Sequence variants of an antibody Fv against a bacterial PE-PGRS family protein

The surface this antibody covered on its target, a bacterial PE-PGRS family protein, comprised the end of a helix, the loop following it, and neighbouring strand and loop residues. It offered exposed backbone, several nonpolar side chains, a histidine and an arginine.

Target sequence: MITVNVKPGSKKGPLVQTHDDGTLTIYVPERAVDGKANEAVTKLLAAHLGVPKSRLELVSGATARVKRFRVTP

Starting Fv: VH: QVQLVQSGAEVKKPGASVKVSCKAFGYNFKQQAIHWVRQAPGQGLEWVGWILGMDGVTNYAQKFQGRVTMTRDTSISTAYMELSRLRSDDTAVYYCARNSALSLAFLIWGQGTMVTVSS VL: DIQMTQSPSSVSASVGDRVTIACRASESIDDYLNWYQQRPGKAPQLLIYAASSLQSGVPSRFSGSGSGTDFTLTINSLQPEDFATYYCQQAYSDPYTFGGGTKLEIK

Co-folded model of the target and the binder:
């Protein structure tokens, strides 16, 4: 499980910030509507982890600021 | 400074196994996949698979399925690739590699480990 | 699996020349195309990522273009240190695959 705090509509983005507790903050310029932020977050997380986007599953938080992902084989 | 340091060259006989190590420095090993790429003498690059540090999830190229096992030890930030039932066409330099921060491009490469399989 | 076809397999050129290398994917890979340079006895080094983005520290005489299935690496004003082998690689999906390589030699 990977916990991501999402900051949508951010001029800082695209940016992935790591924290000591193992969680991430991901900044995206996309606004929080229509799933566009979710797509951008997933793309950045895939790049950060070094695995294809197709191996990421959003487990919880589709409409929330805090999201949880799993990497599938 | 991000760095990958691999174990030394190996000489093996057909039918044996080899285990190559890749020690990571300067980043959070758990949050990055290590990819393995090999290159036979005078030949091109061939992707073997990846392992994700945090949970050990792996994905292997079909050609190696059943003969390759990738593992890791997060306490020493080290990934391993084991190739079994070796044959002469497994002779190659084996590289570990890590992607860049914002792309799926291999920016950081280990120095390579020559594995020679000869009777 | 996505096959990457790279051409030419070798090219002979002089310092100062402009060289282009082509790479074709068997299906669309959007912009998930990387270019590497490899000198004899060394690990590959990243030149271009995301089809056209120049990696930090890489000379501006290198450029990449294309999207979808057809991609090109261009070296403007070839330098002596550019004589090496070049590989394209798709990072769209596993298994990640490389082109067959292009060896660039001094004429």
């Amino acid at each position: 499980m990977i916990t991501v705090n999402v900051k949508p509509g951010s001029k800082k983005g695209p940016l992935v910030q790591t924290h000591d507790d193992g969680t991430l903050t991901i900044y995206v310029p996309e606004r929080a509507v229509d799933g566009k932020a979710n797509e951008a977050v997933t793309k950045l997380l895939a790049a950060h982890l070094g695995v294809p986007k197709s191996r990421l599953e959003l487990v919880s938080g589709a409409t929330a600021r805090v999201k949880r992902f799993r990497v599938t084989p | 400074q991000v760095q990958l340091v691999q174990s030394g060259a190996e000489v093996k006989k057909p039918g044996a196994s080899v285990k190559v190590s890749c020690k990571a420095f300067g980043y959070n090993f758990k949050q990055q996949a290590i990819h393995w790429v090999r290159q036979a003498p005078g030949q091109g690059l061939e992707w073997v698979g990846w392992i994700l540090g945090m949970d050990g999830v792996t994905n292997y190229a079909q050609k190696f399925q059943g003969r390759v096992t990738m593992t890791r030890d997060t306490s020493i930030s080290t990934a391993y690739m084991e190739l079994s039932r070796l044959r002469s066409d497994d002779t190659a330099v084996y590289y570990c590699a890590r992607n860049s921060a914002l792309s799926l491009a291999f920016l950081i490469w280990g120095q390579g480990t020559m594995v020679t399989v000869s009777s | 699996d996505i096959q990457m076809t790279q051409s030419p397999s070798s090219v002979s050129a002089s310092v100062g020349d402009r060289v282009t290398i082509a790479c074709r994917a068997s299906e669309s890979i959007d912009d998930y195309l990387n270019w590497y340079q490899q000198r004899p006895g060394k690990a590959p080094q990243l030149l271009i990522y995301a089809a056209s983005s120049l990696q930090s520290g890489v000379p501006s005489r290198f450029s990449g273009s294309g999207s979808g299935t057809d991609f090109t690496l261009t070296i403007n004003s070839l330098q002596p240190e550019d004589f090496a082998t070049y590989y394209c690689q798709q990072a769209y999906s596993d298994p990640y695959t490389f082109g067959g390589g292009t060896k660039l030699e001094i004429k």

All structures and outcomes here were computed by prediction, and none was measured in an assay. Binder residues carry HC or LC for the heavy or light chain, numbered sequentially along each, and unprefixed residues belong to the target. Each variant was compared with the parent sequence, meaning the best design up to that point.

The first variant combined HC Trp50Leu and HC Asn59Glu in CDR-H2. The tryptophan had rested against Val51, Pro52, Arg55 and Val71, while the asparagine had grazed Arg55 and Pro73. With these edits installed, the Fv was predicted to be a far inferior binder. No reliable pose emerged. Leucine probably could not cover the same surface as the broad indole, although the glutamate may have contributed.

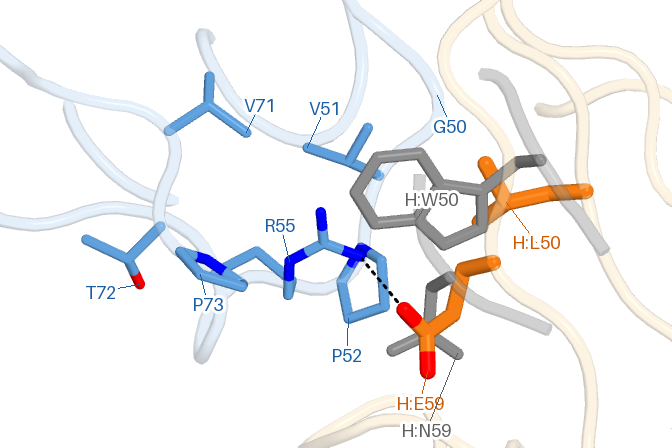
HC Trp50Leu and HC Asn59Glu near Val51, Pro52, Arg55 and Val71, with old side chains gray, new ones orange and target residues blue. The close-ups each come from a single predicted structure, whose polar contacts are dashed; the text follows the consensus of the predictions, so the two can differ.

Next came HC Gln32Leu in CDR-H1 and HC Ser103Ala in CDR-H3. The glutamine had hydrogen-bonded to the His48 backbone, and the serine had brushed Ala47. According to the prediction, the pair made the binder much worse at holding the target. Leucine lay against His48 and alanine stayed marginal, while HC Gln31 lost its bond to His48 and HC Leu52 left Leu49. Either edit could have unsettled these neighbours.

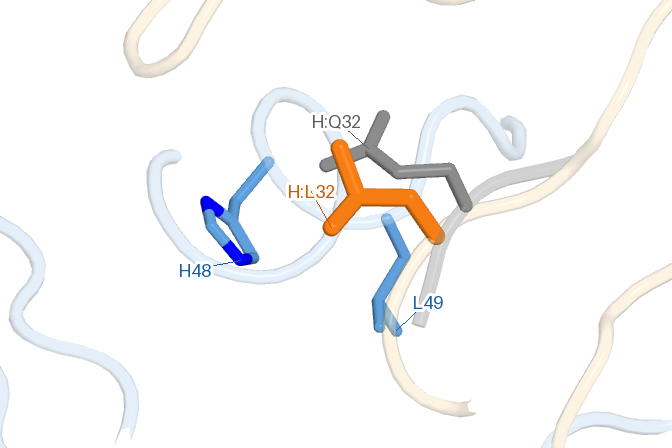
HC Gln32Leu beside His48 and Leu49.

HC Leu52Tyr replaced a CDR-H2 contact with Leu49 and Val71, and LC Asp94Tyr replaced a CDR-L3 residue that touched Pro52 and formed a salt bridge with Arg55. Relative to the parent sequence, this was likely very detrimental to binding. The complex could not be modelled with confidence, leaving crowding and the lost charge pair as plausible causes.

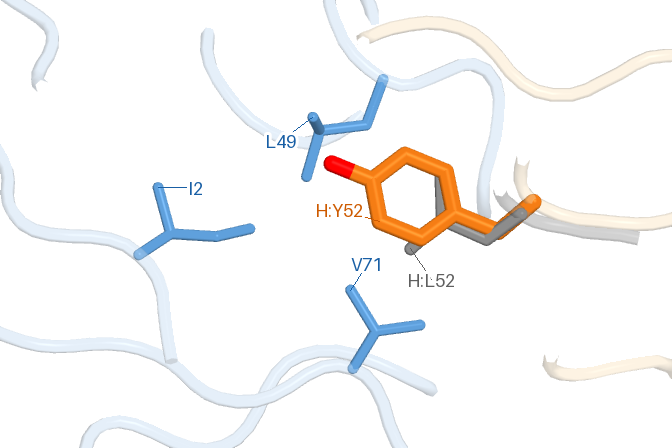
HC Leu52Tyr among Ile2, Leu49 and Val71.

HC Ser103Arg and LC Asp94Lys put positive charges in place of the serine near Ala47 and the aspartate paired with Arg55. This variant lost a great deal of predicted affinity and had no dependable pose. Lysine would be expected to repel Arg55, though its effect was not isolated.

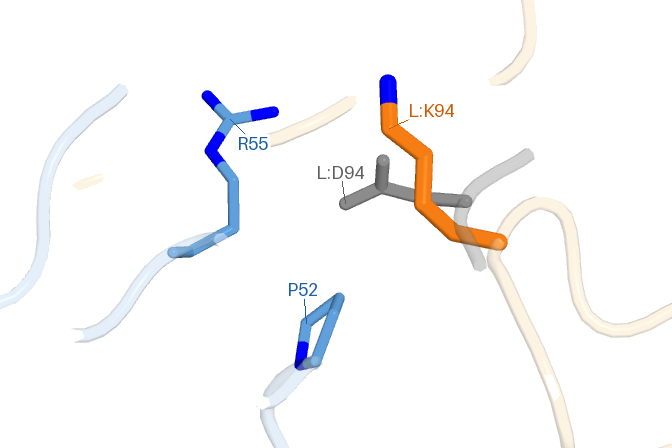
LC Asp94Lys beside Pro52 and Arg55.

LC Asp94Lys, at the Arg55 salt bridge, was also paired with HC Val57Lys, where the CDR-H2 valine had leaned on Pro73. With both lysines installed, the model gave a far inferior binder that it could not place confidently. The same repulsion may have been compounded by putting a charge at a nonpolar contact.

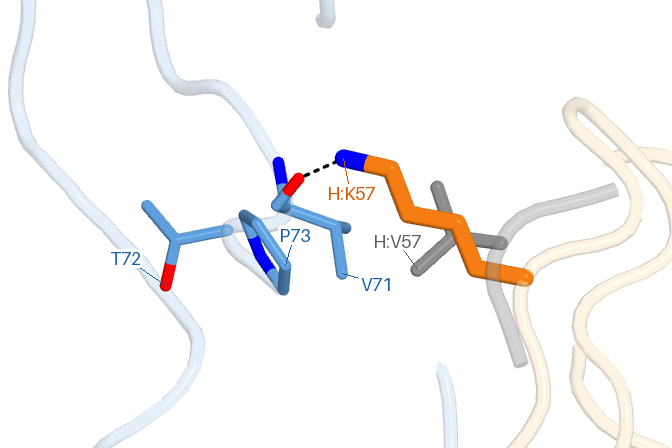
HC Val57Lys near Val71, Thr72 and Pro73.

HC Gln31His and HC Leu52Met followed. The CDR-H1 glutamine had hydrogen-bonded to His48 and the Gly22 backbone, and the leucine had touched Leu49 and Val71. According to the prediction, these edits made the binder better at holding the target, and the variant became the parent sequence. Histidine settled against Thr18, methionine kept Leu49, and HC Asn99 gained a hydrogen bond to the His48 backbone, although some packing on Gly50, Pro52 and Ile2 disappeared. A small reseating against the helix end may explain the gain.

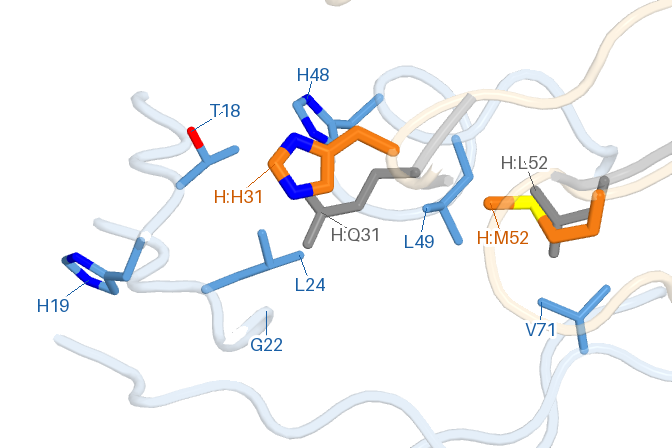
HC Gln31His and HC Leu52Met with Thr18, Gly22, His48, Leu49 and Val71.

HC Leu102Phe and HC Ser103Gly changed adjacent CDR-H3 residues that had only skimmed Ala47. The pair was likely to be strongly detrimental relative to the new parent sequence. Phenylalanine reached Leu44 and LC Asp94 regained Pro52, so the contacts did not explain the result. Glycine may have made the loop too flexible.

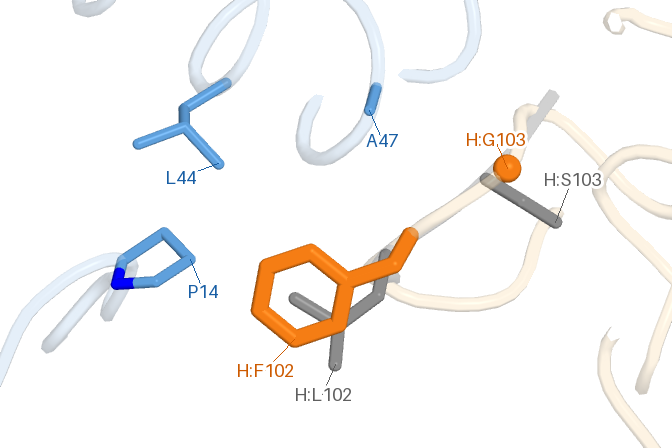
HC Leu102Phe and HC Ser103Gly near Pro14, Leu44 and Ala47.

HC Gln32Tyr came with HC Val57Arg. In the parent sequence, the glutamine hydrogen-bonded to His48 and touched Leu49, and the valine covered Val71 and Pro73. The variant lost much of its computed affinity, and no trustworthy pose was found. Both replacements were larger and may not have fitted.

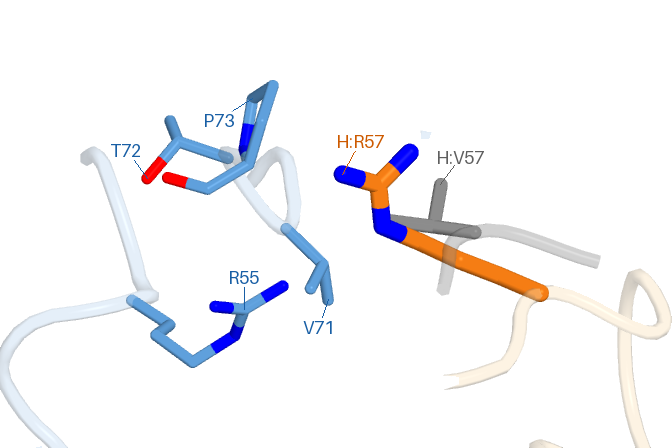
HC Val57Arg with Arg55, Val71, Thr72 and Pro73.

HC Ala101Tyr in CDR-H3 and LC Tyr32Thr in CDR-L1 altered faint contacts, the alanine's with Ala47 and His48 and the tyrosine's with Lys43. With these installed, the Fv was expected to be a far inferior binder. The new tyrosine met His48, the threonine made no lasting contact, and HC Asn99 lost its bond to the His48 backbone. The ring may have displaced CDR-H3 from the helix end.

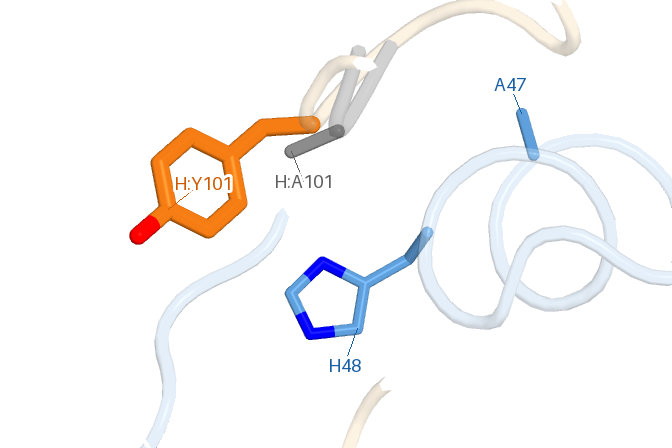
HC Ala101Tyr beside Ala47 and His48.

HC Ala101Thr changed the same alanine near Ala47 and His48, and LC Asp94Trp replaced the partner of Arg55. The prediction had this binder holding the target less well. Threonine remained peripheral, and tryptophan spread over Val51, Pro52 and Arg55. HC His31 gained hydrogen bonds, but HC Gln32, HC Ala33 and HC His35 lost theirs to the backbone from His48 to Gly50. The added packing apparently did not repay those bonds and the salt bridge.

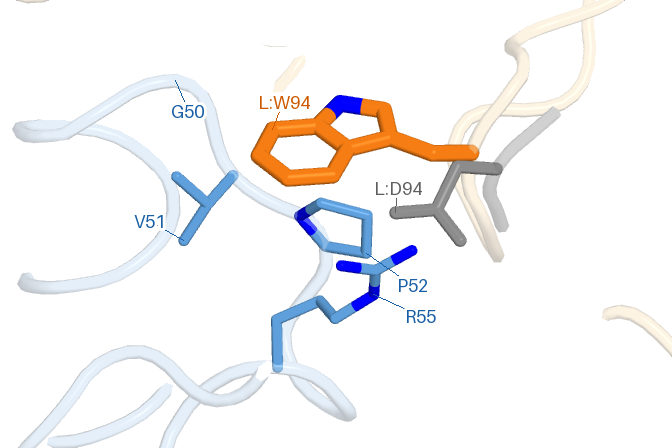
LC Asp94Trp with Gly50, Val51, Pro52 and Arg55.

HC Val57Tyr and HC Ala101Asn enlarged the valine on Val71 and Pro73 and the alanine at the helix end. Against the parent sequence, they were likely very harmful to binding. With no convincing pose to inspect, a shortage of room at either site was only an inference.

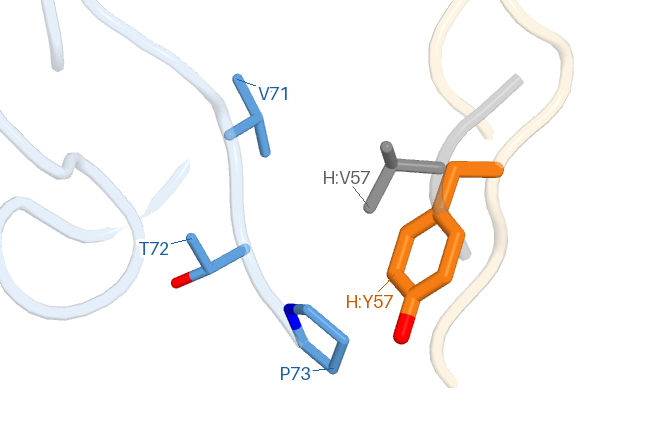
HC Val57Tyr near Val71, Thr72 and Pro73.

HC Gln32Ile replaced the glutamine that bonded to His48 and touched Leu49, while LC Tyr96Phe removed the hydroxyl from a CDR-L3 ring lying on Pro52. This variant gained predicted affinity and became the parent sequence. Isoleucine only grazed His48 and Leu49, and phenylalanine stayed on Pro52. New hydrogen bonds joined HC His31 to the Gly22 backbone and the HC Ala101 backbone to His48. These bonds, or a less polar ring beside the proline, may have helped. The glutamine's own bonds were evidently dispensable here.

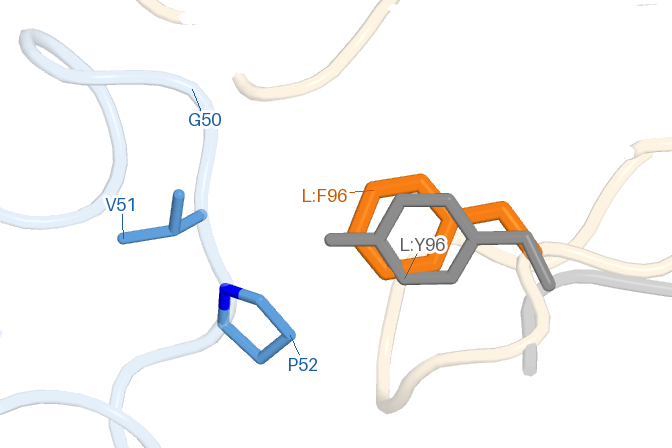
LC Tyr96Phe beside Gly50, Val51 and Pro52.

HC Ser103Phe and LC Asp94Ser changed the serine bordering Ala47 and the aspartate engaging Pro52 and Arg55. With both installed, the modelled binder was far inferior. Phenylalanine gained no real contact, the new serine scarcely reached Pro52, and HC Asn99 lost its His48 backbone bond. The missing salt bridge and an altered CDR-H3 shape could each have mattered.

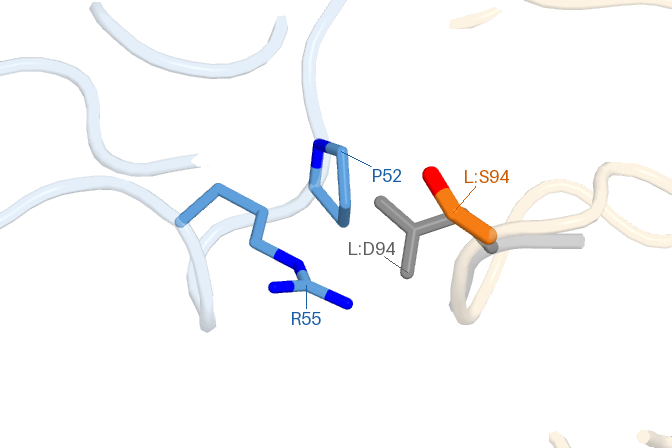
LC Asp94Ser beside Pro52 and Arg55.

HC His31Leu was paired with HC Leu102Arg. The histidine had touched Thr18 and Gly22 and bonded to the latter's backbone, while the leucine had brushed Ala47. According to the prediction, the edits improved the binder's hold, and both entered the parent sequence. HC Leu31 kept Thr18 and the arginine stayed at the margin, while HC Met52 gained Val51 and HC Met54 regained Ile2. The benefit may have come indirectly, through closer CDR-H2 packing.

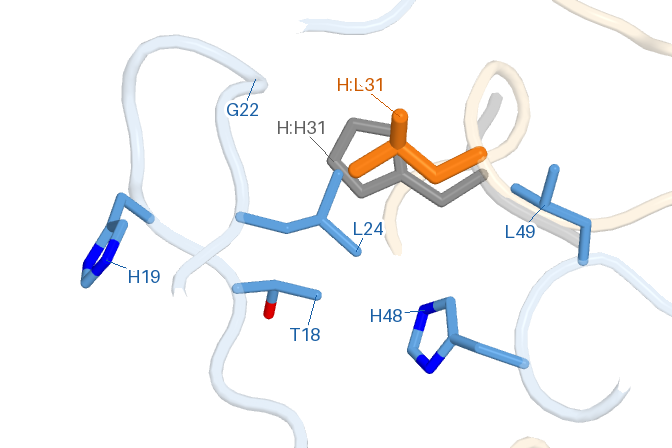
HC His31Leu among Thr18, Gly22, Leu24 and His48.

HC Ile32Leu and HC Met54Glu changed a glancing contact with His48 and Leu49 and the CDR-H2 contact with Ile2. They were likely neutral for binding, and the parent sequence was retained. Leucine pressed against His48, glutamate found no steady partner, and packing was lost between HC Met52 and Leu49 and between HC Ala101 and His48. Gains and losses may have cancelled. Tolerance of HC Leu32 here cast suspicion on HC Ser103Ala in the second variant, although the backgrounds differed.

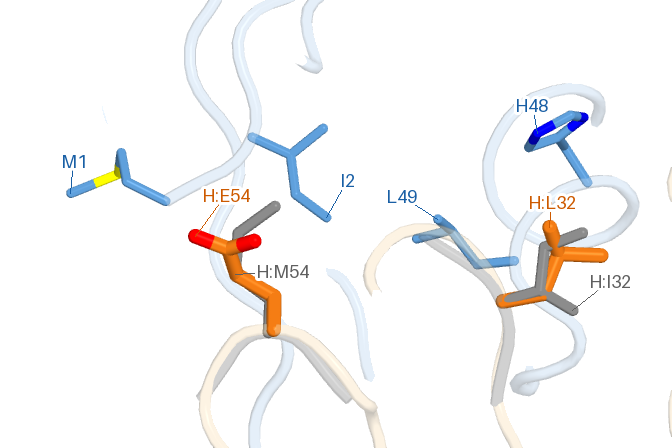
HC Ile32Leu and HC Met54Glu with Met1, Ile2, His48 and Leu49.

LC Asp94Ile and LC Phe96Trp changed both CDR-L3 residues on Pro52, including the salt-bridge partner of Arg55. The variant lost affinity in the model. Both replacements touched Pro52, and isoleucine also met Arg55, but HC Trp50 lost Val71, HC Met52 lost Val51 and HC Leu104 lost Ala47. Nonpolar contact probably substituted poorly for the charge pair, and the larger ring may have shifted the heavy chain.

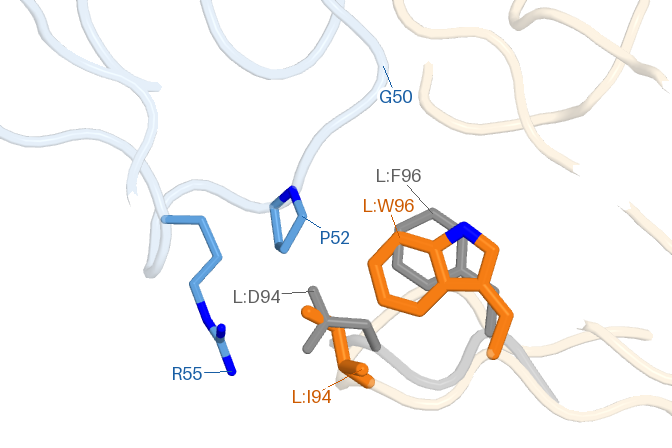
LC Asp94Ile and LC Phe96Trp near Gly50, Pro52 and Arg55.

The best design overall differed from the start by HC Gln31Leu, HC Gln32Ile, HC Leu52Met, HC Leu102Arg and LC Tyr96Phe. It was predicted to bind far better than the start, with a confidently modelled interface.

Final Fv: VH: QVQLVQSGAEVKKPGASVKVSCKAFGYNFKLIAIHWVRQAPGQGLEWVGWIMGMDGVTNYAQKFQGRVTMTRDTSISTAYMELSRLRSDDTAVYYCARNSARSLAFLIWGQGTMVTVSS VL: DIQMTQSPSSVSASVGDRVTIACRASESIDDYLNWYQQRPGKAPQLLIYAASSLQSGVPSRFSGSGSGTDFTLTINSLQPEDFATYYCQQAYSDPFTFGGGTKLEIK

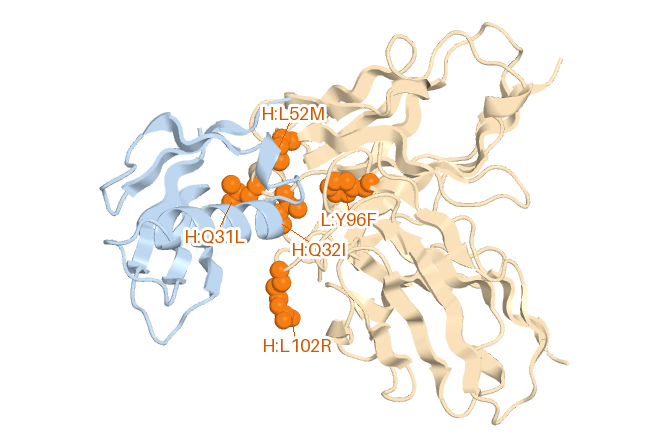
The whole final complex, with the target pale blue, the binder pale orange and side chains that differ from the start as orange spheres.

The predictions favored a binder that hydrogen-bonded to the target from Ala47 to Gly50, largely to its backbone, through HC Ala33, HC His35, HC Asn99 and HC Ala101. Nonpolar packing surrounded these bonds: the broad ring of HC Trp50 and flexible HC Met52 on Val51 and Val71, compact HC Val57 by Pro73, HC Leu104 on Ala47 and Val51, and LC Phe96 on Pro52. Aliphatic side chains suited HC positions 31 and 32, and LC Asp94 supplied the negative charge opposite Arg55. Charged residues were tolerated at HC positions 54 and 102.

The predictions disfavored replacing LC Asp94 or HC Ser103, despite the serine's slight contact, as well as enlarging HC Ala101, shrinking HC Trp50, or putting a long basic or aromatic residue at HC position 57. Because every variant carried paired edits, these preferences remained inferences, firmest where different substitutions at one position agreed.